The target is a PIN domain-containing protein from cyanobacteria (Cyanophyceae), and the sequence used here may be just one domain of it. Its binding site is a mostly helical surface where hydrophobic side chains lie beside charged ones. The binder is a nanobody (VHH) of 115 residues.

Target sequence: MKAIFADTFYWIALINSRDTWHLRAIEVSQELSNSPLIISDGIIDELFAYSSKRGDLMRLKVSELYKIFLKDPNIQIIFYTPEIRQKGIDLYEQRPDKGYSLVDCISMVIMKEIGISEVLTNDKHFAQEGFTILFPE

Starting design: QVQLVESGGALVQPGGSLRLSCAASGFTSFIFLERWYRQAPGKEREWVAGMMMNGTFKSYEDSVKGRFTISRDDARNTVYLQMNSLKPEDTAVYYCNVIEDGDYWGQGTQVTVSS

Backbone model:
């Protein structure tokens, strides 16, 4: 099974039933079945930031999701090292005319270093860098 | 309206097996988190097993790992807990819990393990 990077967009679409992409994310998840998922501590931080002011239920969902990230062998967490962070910053600087966030840049670096090309996102920034986004429309 | 109805609780001898069911209605085709809890007399309710994203991710409390299996039947919108190698300390009321657009609980089903 080829590994797939799971961007913050994907997890938000799943946990928030009012998200425009909720039903599509469910459909995509059923198609993934056994594919290993890769996330970073940057994605985890974004999820906790997202939920922090969205009520007790959303905060509970993100906390429970994090426990699954730690326990499920099909989900691998890549922790930032100084080297990976610097490579992300380098990409950020090399694209001054793009609106890439640092988290996106580091995600792209991780993907290139571990050799994965598919990402669970609708963010066209990943497509601009040659990755296959799994929520194109 | 969301409803959860547990069934399958019974009196069983140690070493026996039992399958609990939790029929869910009022949900769409996707459920974020489905869990089983249990409460023994005089004790607080404790988590037993959980299943996320319609069964994509599963986890278990240490004392039941290898003996209990959580699963779902999408066609029947039903969550199961298969309990094998039952012990007297598994005696409790078992509750189904669902988290989706709210935090929902069933009324429970009694499991008694005694010789």
């Amino acid at each position: 099974m080829k590994a797939i990077f799971a961007d913050t967009f994907y997890w938000i679409a799943l946990i928030n039933s009012r998200d425009t992409w909720h039903l599509r994310a469910i459909e995509v998840s059923q198609e993934l079945s056994n594919s290993p998922l890769i996330i970073s501590d940057g994605i985890i931080d974004e999820l906790f930031a997202y939920s922090s002011k969205r009520g007790d239920l959303m905060r509970l969902k993100v906390s429970e999701l994090y426990k699954i990230f730690l326990k499920d062998p099909n989900i691998q967490i890549i922790f930032y090292t100084p080297e990976i962070r610097q490579k992300g910053i380098d990409l950020y600087e090399q694209r001054p005319d793009k609106g890439y966030s640092l988290v996106d840049c580091i995600s792209m670096v991780i993907m290139k270093e571990i050799g994965i090309s598919e990402v669970l996102t609708n963010d066209k920034h990943f497509a601009q860098e040659g990755f296959t986004i799994l929520f194109p429309e | 309206q969301v409803q959860l109805v547990e069934s399958g609780g019974a009196l069983v001898q140690p070493g026996g097996s039992l399958r609990l069911s939790c029929a869910a209605s009022g949900f769409t085709s996707f459920i974020f988190l489905e869990r089983w809890y249990r409460q023994a007399p005089g004790k607080e309710r404790e988590w037993v097993a959980g299943m996320m994203m319609n069964g994509t991710f599963k986890s278990y409390e240490d004392s039941v790992k290898g003996r209990f299996t959580i699963s779902r039947d999408d066609a029947r919108n039903t969550v199961y807990l298969q309990m094998n190698s039952l012990k007297p300390e598994d005696t409790a009321v078992y509750y189904c819990n669902v988290i989706e657009d709210g935090d929902y609980w069933g009324q429970g089903t009694q499991v008694t393990v005694s010789s």

All structures and outcomes here are computed, and none rests on measurement. Numbering runs sequentially along each chain and does not follow an antibody scheme.

In the starting design, CDR1 lays F30 against target H22 and I26, F32 against target I15 and K61, and L33 against target E64, which also forms a salt bridge with binder R35. In CDR2, M52 meets target L65 and I68, and M53 meets target L14. From CDR3, I99 rests on target L60. Each variant alters the running best, initially this design, and is compared with it.

## Variant 1: F30L/S59N

F30L/S59N is predicted to be harmless, with no real gain. In CDR1, leucine trades the phenylalanine's contacts with target H22 and I26 for target L23. In CDR2, serine only grazes target K71, while asparagine lies against both K71 and D72. The shifts may offset each other, or both may matter little. The starting design stays.

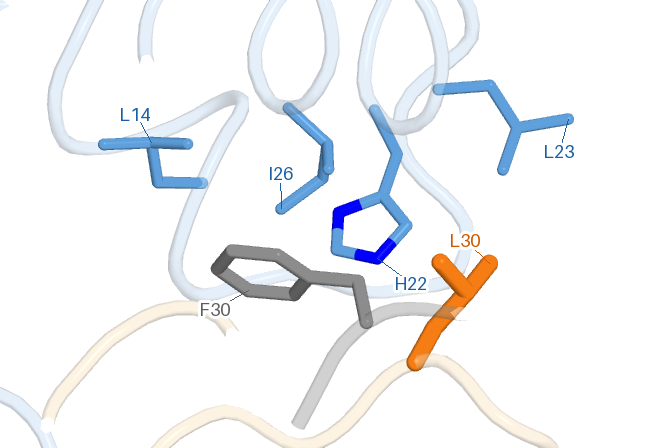
F30L near target H22, L23 and I26, with the old side chain gray, the new one orange and target residues blue. Only one of the repeated predictions is pictured each time, with dashes for its possible hydrogen bonds; the text counts only contacts that most of the models share.

## Variant 2: F32W/I99T

With F32W/I99T, computed binding goes down. The model cannot place this binder reliably, so its contacts are unknown. Tryptophan may be too bulky where F32 meets target I15 and K61, or threonine too small and polar to replace I99 against target L60. Neither change is kept.

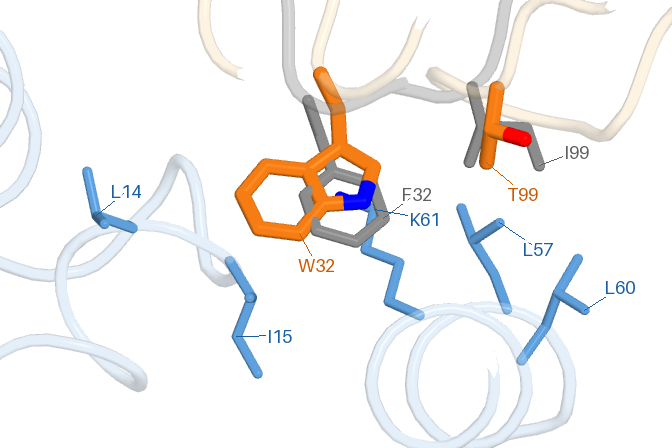
F32W and I99T with target I15, L60 and K61.

## Variant 3: L33F

L33F comes out ahead in the prediction. Leucine at this CDR1 position touches only target E64, whereas phenylalanine reaches I15, K61, E64, L65 and I68. The ring probably fills a broad nonpolar patch, helped by the fact that even lysine and glutamate have hydrocarbon stems.

The binder also shifts. Its M52 gains target L14, its M53 gains target I26, and its K58 makes a backbone hydrogen bond to target D72, while F30 leaves target H22 and F32 leaves target K61. This becomes the running best.

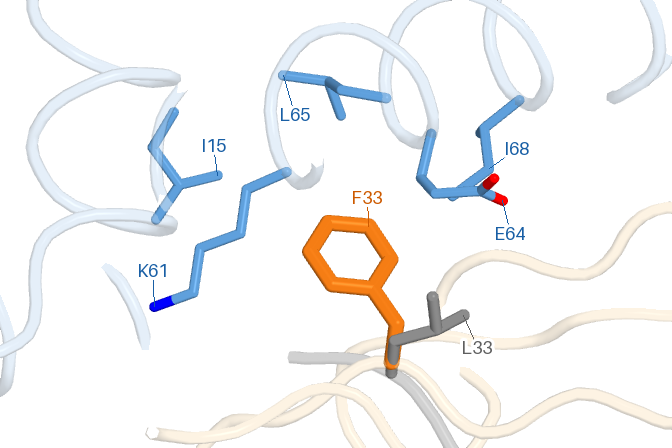
L33F among target I15, K61, E64, L65 and I68.

## Variant 4: I31W/D103W

I31W/D103W is predicted to be harmful. In CDR1, I31 lies on target H22 and I26, but tryptophan finds no stable contact. In CDR3, position 103 meets target L60 with either side chain. Binder S59 gains target D72, but M52 loses target L14 and I68. The added bulk seems to cost hydrophobic packing, and both changes are dropped.

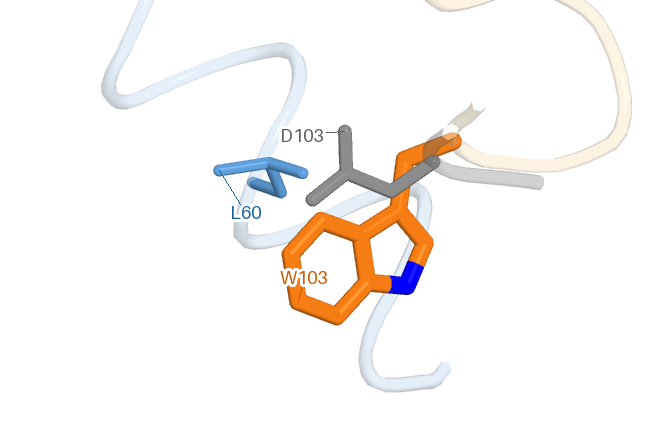
D103W beside target L60.

## Variant 5: F57Y/K58R

Computed binding holds level with F57Y/K58R. In CDR2, F57 sits against target W11, L37 and I75. Tyrosine keeps these partners and adds target I68 and a hydrogen bond to target Y10. Arginine retains the bond to target D72, which uses the backbone. An added hydrogen bond need not pay, since polar groups give up water to form it. The running best is unchanged.

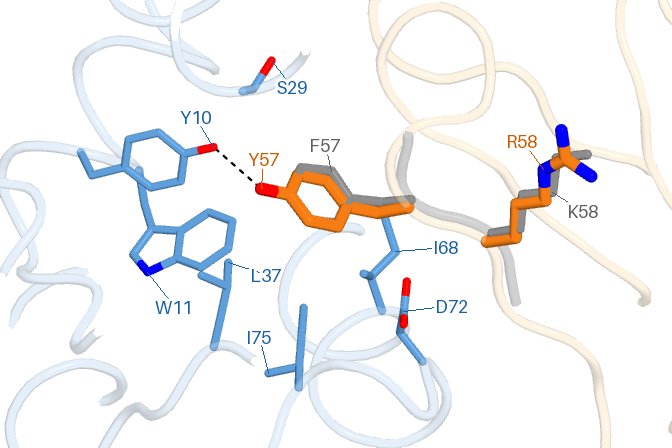
F57Y and K58R with target Y10, W11, L37, I68, D72 and I75.

## Variant 6: F33K/R35V

F33K/R35V falls far behind in the prediction, and no dependable model of the complex emerges. Lysine puts a charge where the F33 ring covers target I15, L65 and I68, a likely source of trouble. Valine also removes R35's salt bridge to target E64, and the two effects cannot be separated here. The pair is discarded.

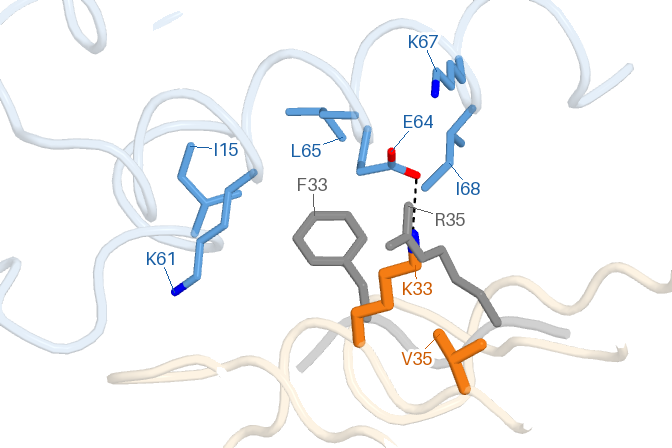
F33K and R35V with target I15, E64, L65, K67 and I68.

## Variant 7: G102Y

G102Y leaves computed binding about where it is. Glycine and tyrosine alike only brush target L57, so this CDR3 position seems too peripheral for a ring to help. Glycine stays.

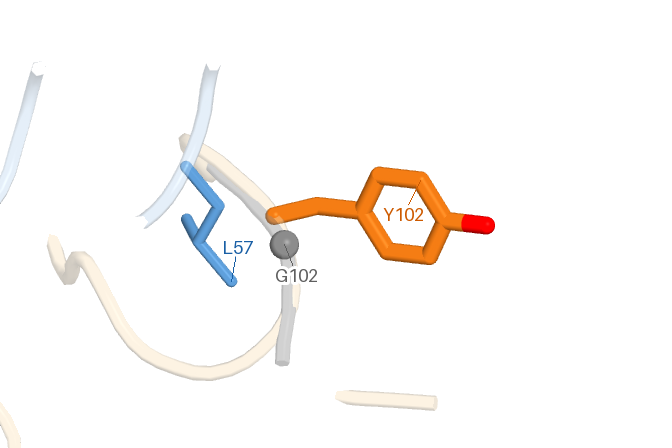
G102Y near target L57.

## Variant 8: F30M/M52E

Computed binding goes down sharply with F30M/M52E, and the binder's placement becomes uncertain. In the running best, F30 contacts target I26, and M52 contacts target L14 and I68. Methionine keeps position 30 nonpolar, so the likelier cause is glutamate, whose charge would be costly to bury among those hydrocarbons. Neither change is retained.

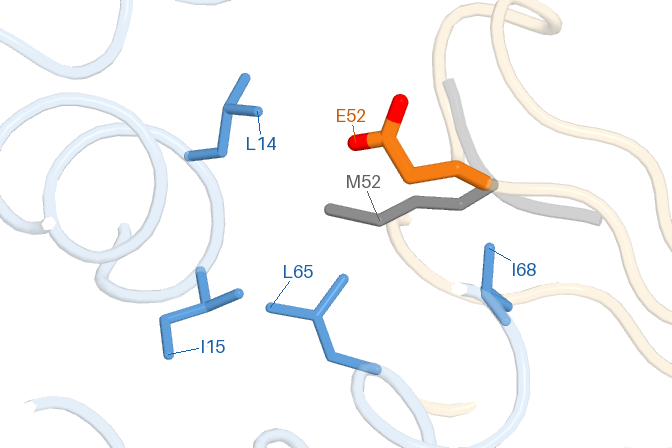
M52E among target L14, I15, L65 and I68.

## Variant 9: S59Q/D101F

S59Q/D101F is predicted to be very harmful. Beforehand, S59 rests on target K71, and D101 in CDR3 just skims target L57. Afterward there is no trustworthy pose, and these light contacts do not explain so large a loss. The running best stands.

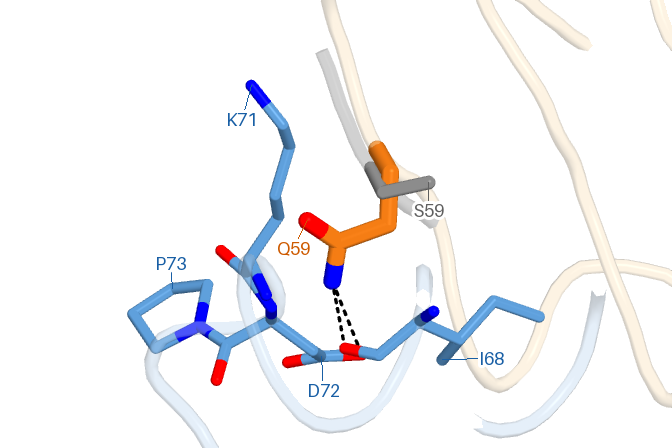
S59Q near target I68, K71 and D72.

## Variant 10: F57L/E100D

F57L/E100D comes out behind in the prediction. Leucine keeps target W11 and I75 and picks up I68 and D72, but loses L37. In CDR3, aspartate preserves the backbone hydrogen bond from position 100 to target K61. Losing the broad, flat ring at 57 is the more plausible cause. The variant is set aside.

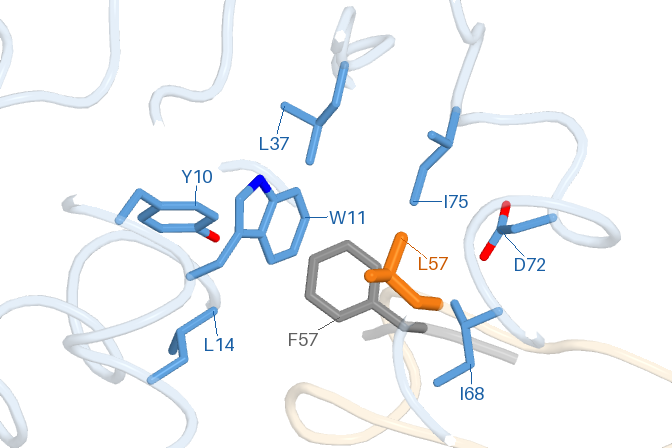
F57L with target W11, L37, I68, D72 and I75.

## Variant 11: I99Q/E100H

For I99Q/E100H, computed binding goes down steeply, and no reliable arrangement is found. In the running best, I99 lies across target L60, K61 and E64, and E100 bonds through its backbone to K61. As in variant 2, a polar residue at 99 accompanies a loss, suggesting a need for hydrocarbon there, though neither variant isolates it. Both changes are dropped.

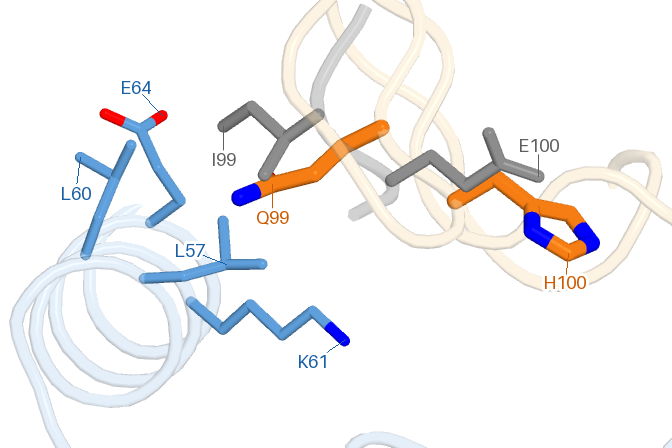
I99Q and E100H with target L57, L60, K61 and E64.

## Variant 12: F32I/E100D

F32I/E100D is predicted to be helpful. Neither side chain at 32 holds a steady target contact. Position 100 gives up its backbone hydrogen bond and only grazes target L57 and K61, while binder F30 gains target L23. These contacts do not readily explain the gain. Both changes enter the running best, and the presence of E100D here adds to the suspicion of F57L in variant 10.

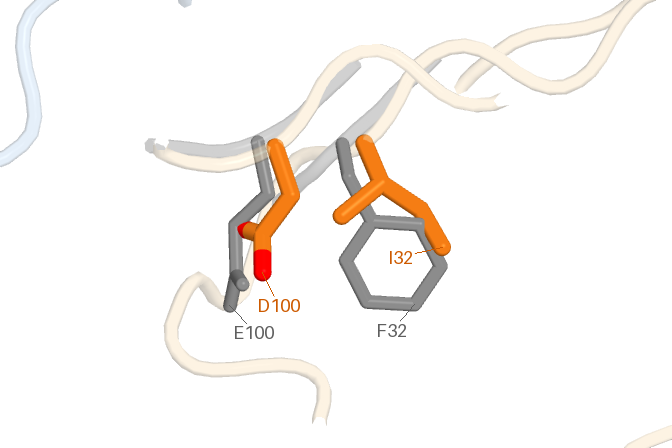
F32I and E100D, with no target residue close enough to draw.

## Variant 13: M53I/K58T

Computed binding goes up with M53I/K58T. In CDR2, M53 contacts target L14 and S29, while isoleucine meets target I26 and Q30 instead. Threonine keeps the backbone bond to target D72. Binder I32 takes over target H22 and I26 from I31, binder T56 gains target S29, and binder F30 leaves target L23. The two β-branched residues may seat the loops better, though neither can be credited alone. Both are carried forward.

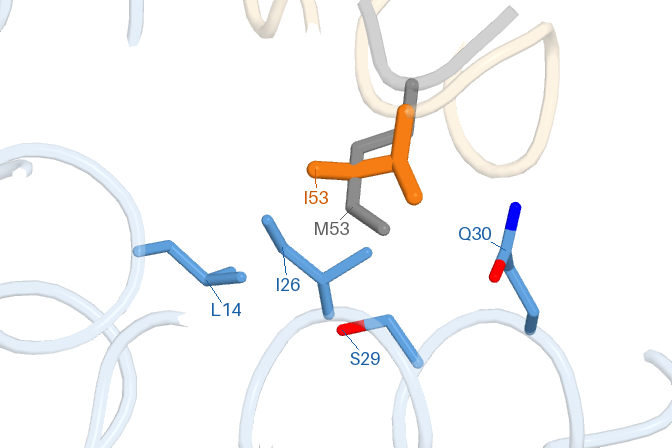
M53I with target L14, I26, S29 and Q30.

## Variant 14: F30Q/F57Q

F30Q/F57Q is predicted to do great harm. Binder position 30 still touches target I26. At 57, phenylalanine now spans target W11, L37, I68, D72 and I75, and glutamine loses the first two. Binder T56 gains target Q30, but binder I32 leaves target H22 and I26, and S59 leaves target I68. An amide appears to be a poor substitute for the ring on this hydrophobic patch. The running best stays.

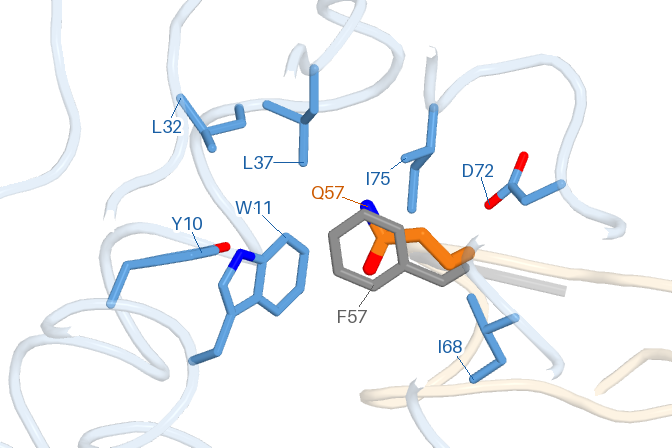
F57Q with target W11, L37, I68, D72 and I75.

## Variant 15: F30I/F57T

The prediction puts F30I/F57T far behind. Isoleucine maintains the contact with target I26, but threonine at 57 retains only target D72. Its neighbors let go too: T56 of target S29, S59 of target I68, and T58 of its backbone bond to D72. This suggests that the ring anchors a whole stretch of CDR2. Neither change is adopted.

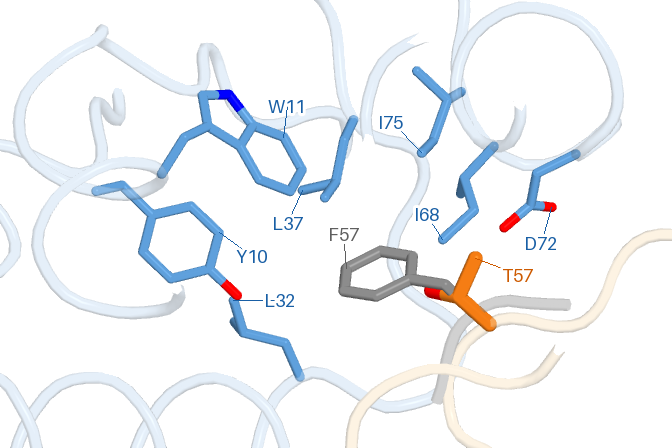
F57T with target W11, L37, I68, D72 and I75.

## Variant 16: F57E

F57E alone sends computed binding far down. Of the ring's partners, glutamate keeps only target I68. A carboxylate is probably unwelcome both on a nonpolar surface and near the like charge of target D72. This single change shows that position 57 can produce a large predicted loss by itself, and F57 stays.

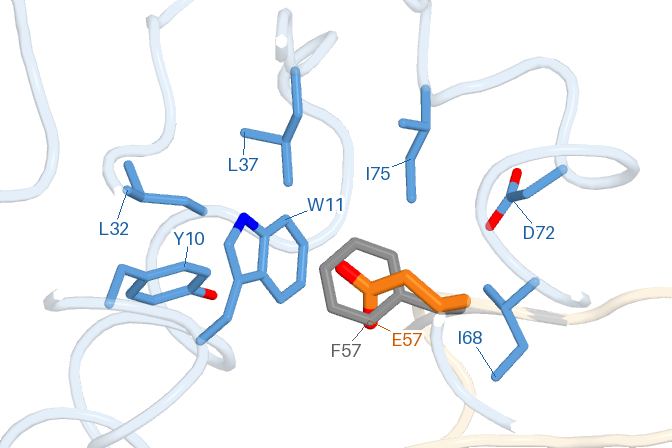
F57E with target W11, L37, I68, D72 and I75.

## Variant 17: R35L/I99L

R35L/I99L comes out ahead in the prediction. Binder R35 forms a salt bridge with target E64 but also sits near the positive charge of target K67. Leucine still packs against E64, giving up both the attraction and the repulsion, and framework Y37 gains a hydrogen bond to E64. At 99, leucine keeps isoleucine's partners, target L60, K61 and E64. The salt bridge thus looks dispensable, which points toward F33K as the problem in variant 6. Both changes are kept.

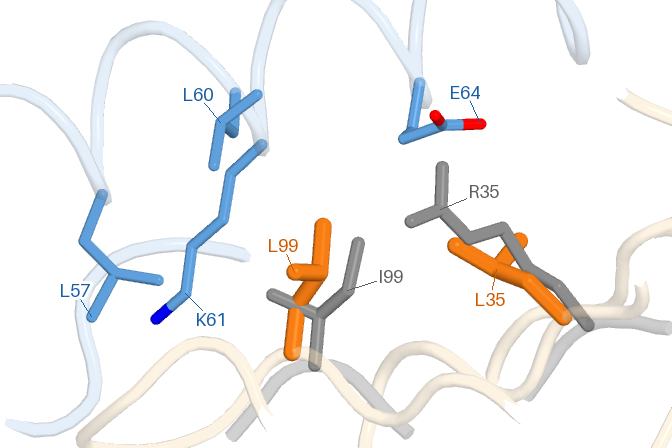
R35L and I99L with target L57, L60, K61 and E64.

## The overall best

Variant 17 is the overall best. It carries F32I/L33F/R35L/M53I/K58T/I99L/E100D, has a confidently modelled interface, and comes out far ahead of the start in the prediction.

Final design: QVQLVESGGALVQPGGSLRLSCAASGFTSFIIFELWYRQAPGKEREWVAGMMINGTFTSYEDSVKGRFTISRDDARNTVYLQMNSLKPEDTAVYYCNVLDDGDYWGQGTQVTVSS

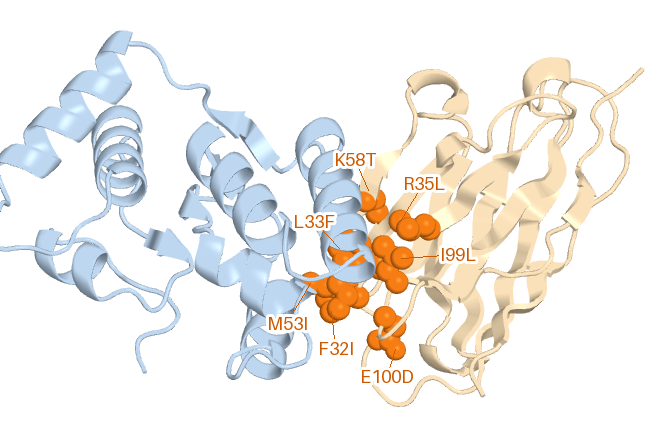
The whole final complex, with the target pale blue, the binder pale orange and side chains that differ from the start as orange spheres.

The predictions favor an interface built on two aromatic binder residues, and these have the firmest evidence. Position 33 does best with phenylalanine, over target I15, K61, E64 and L65. Position 57 needs phenylalanine or tyrosine, over target W11, L37, I68 and I75.

Around the rings, paired changes suggest medium-sized nonpolar side chains: binder I32 on target H22 and I26, M52 on target L14, L65 and I68, I53 on target L14, S29 and Q30, L35 on target E64, and L99 on target L60, K61 and E64. Polar contacts complete the modelled interface. The backbones of binder T58 and D100 bond to target D72 and K61, respectively. From the framework, Y37 hydrogen-bonds to target E64 and K67, and D62 forms a salt bridge with target K71.

Above all, the predictions argue against losing the ring at binder position 57. Less directly, they disfavor charge at 33 or 52, polar side chains at 99, and added bulk at 31 or 32.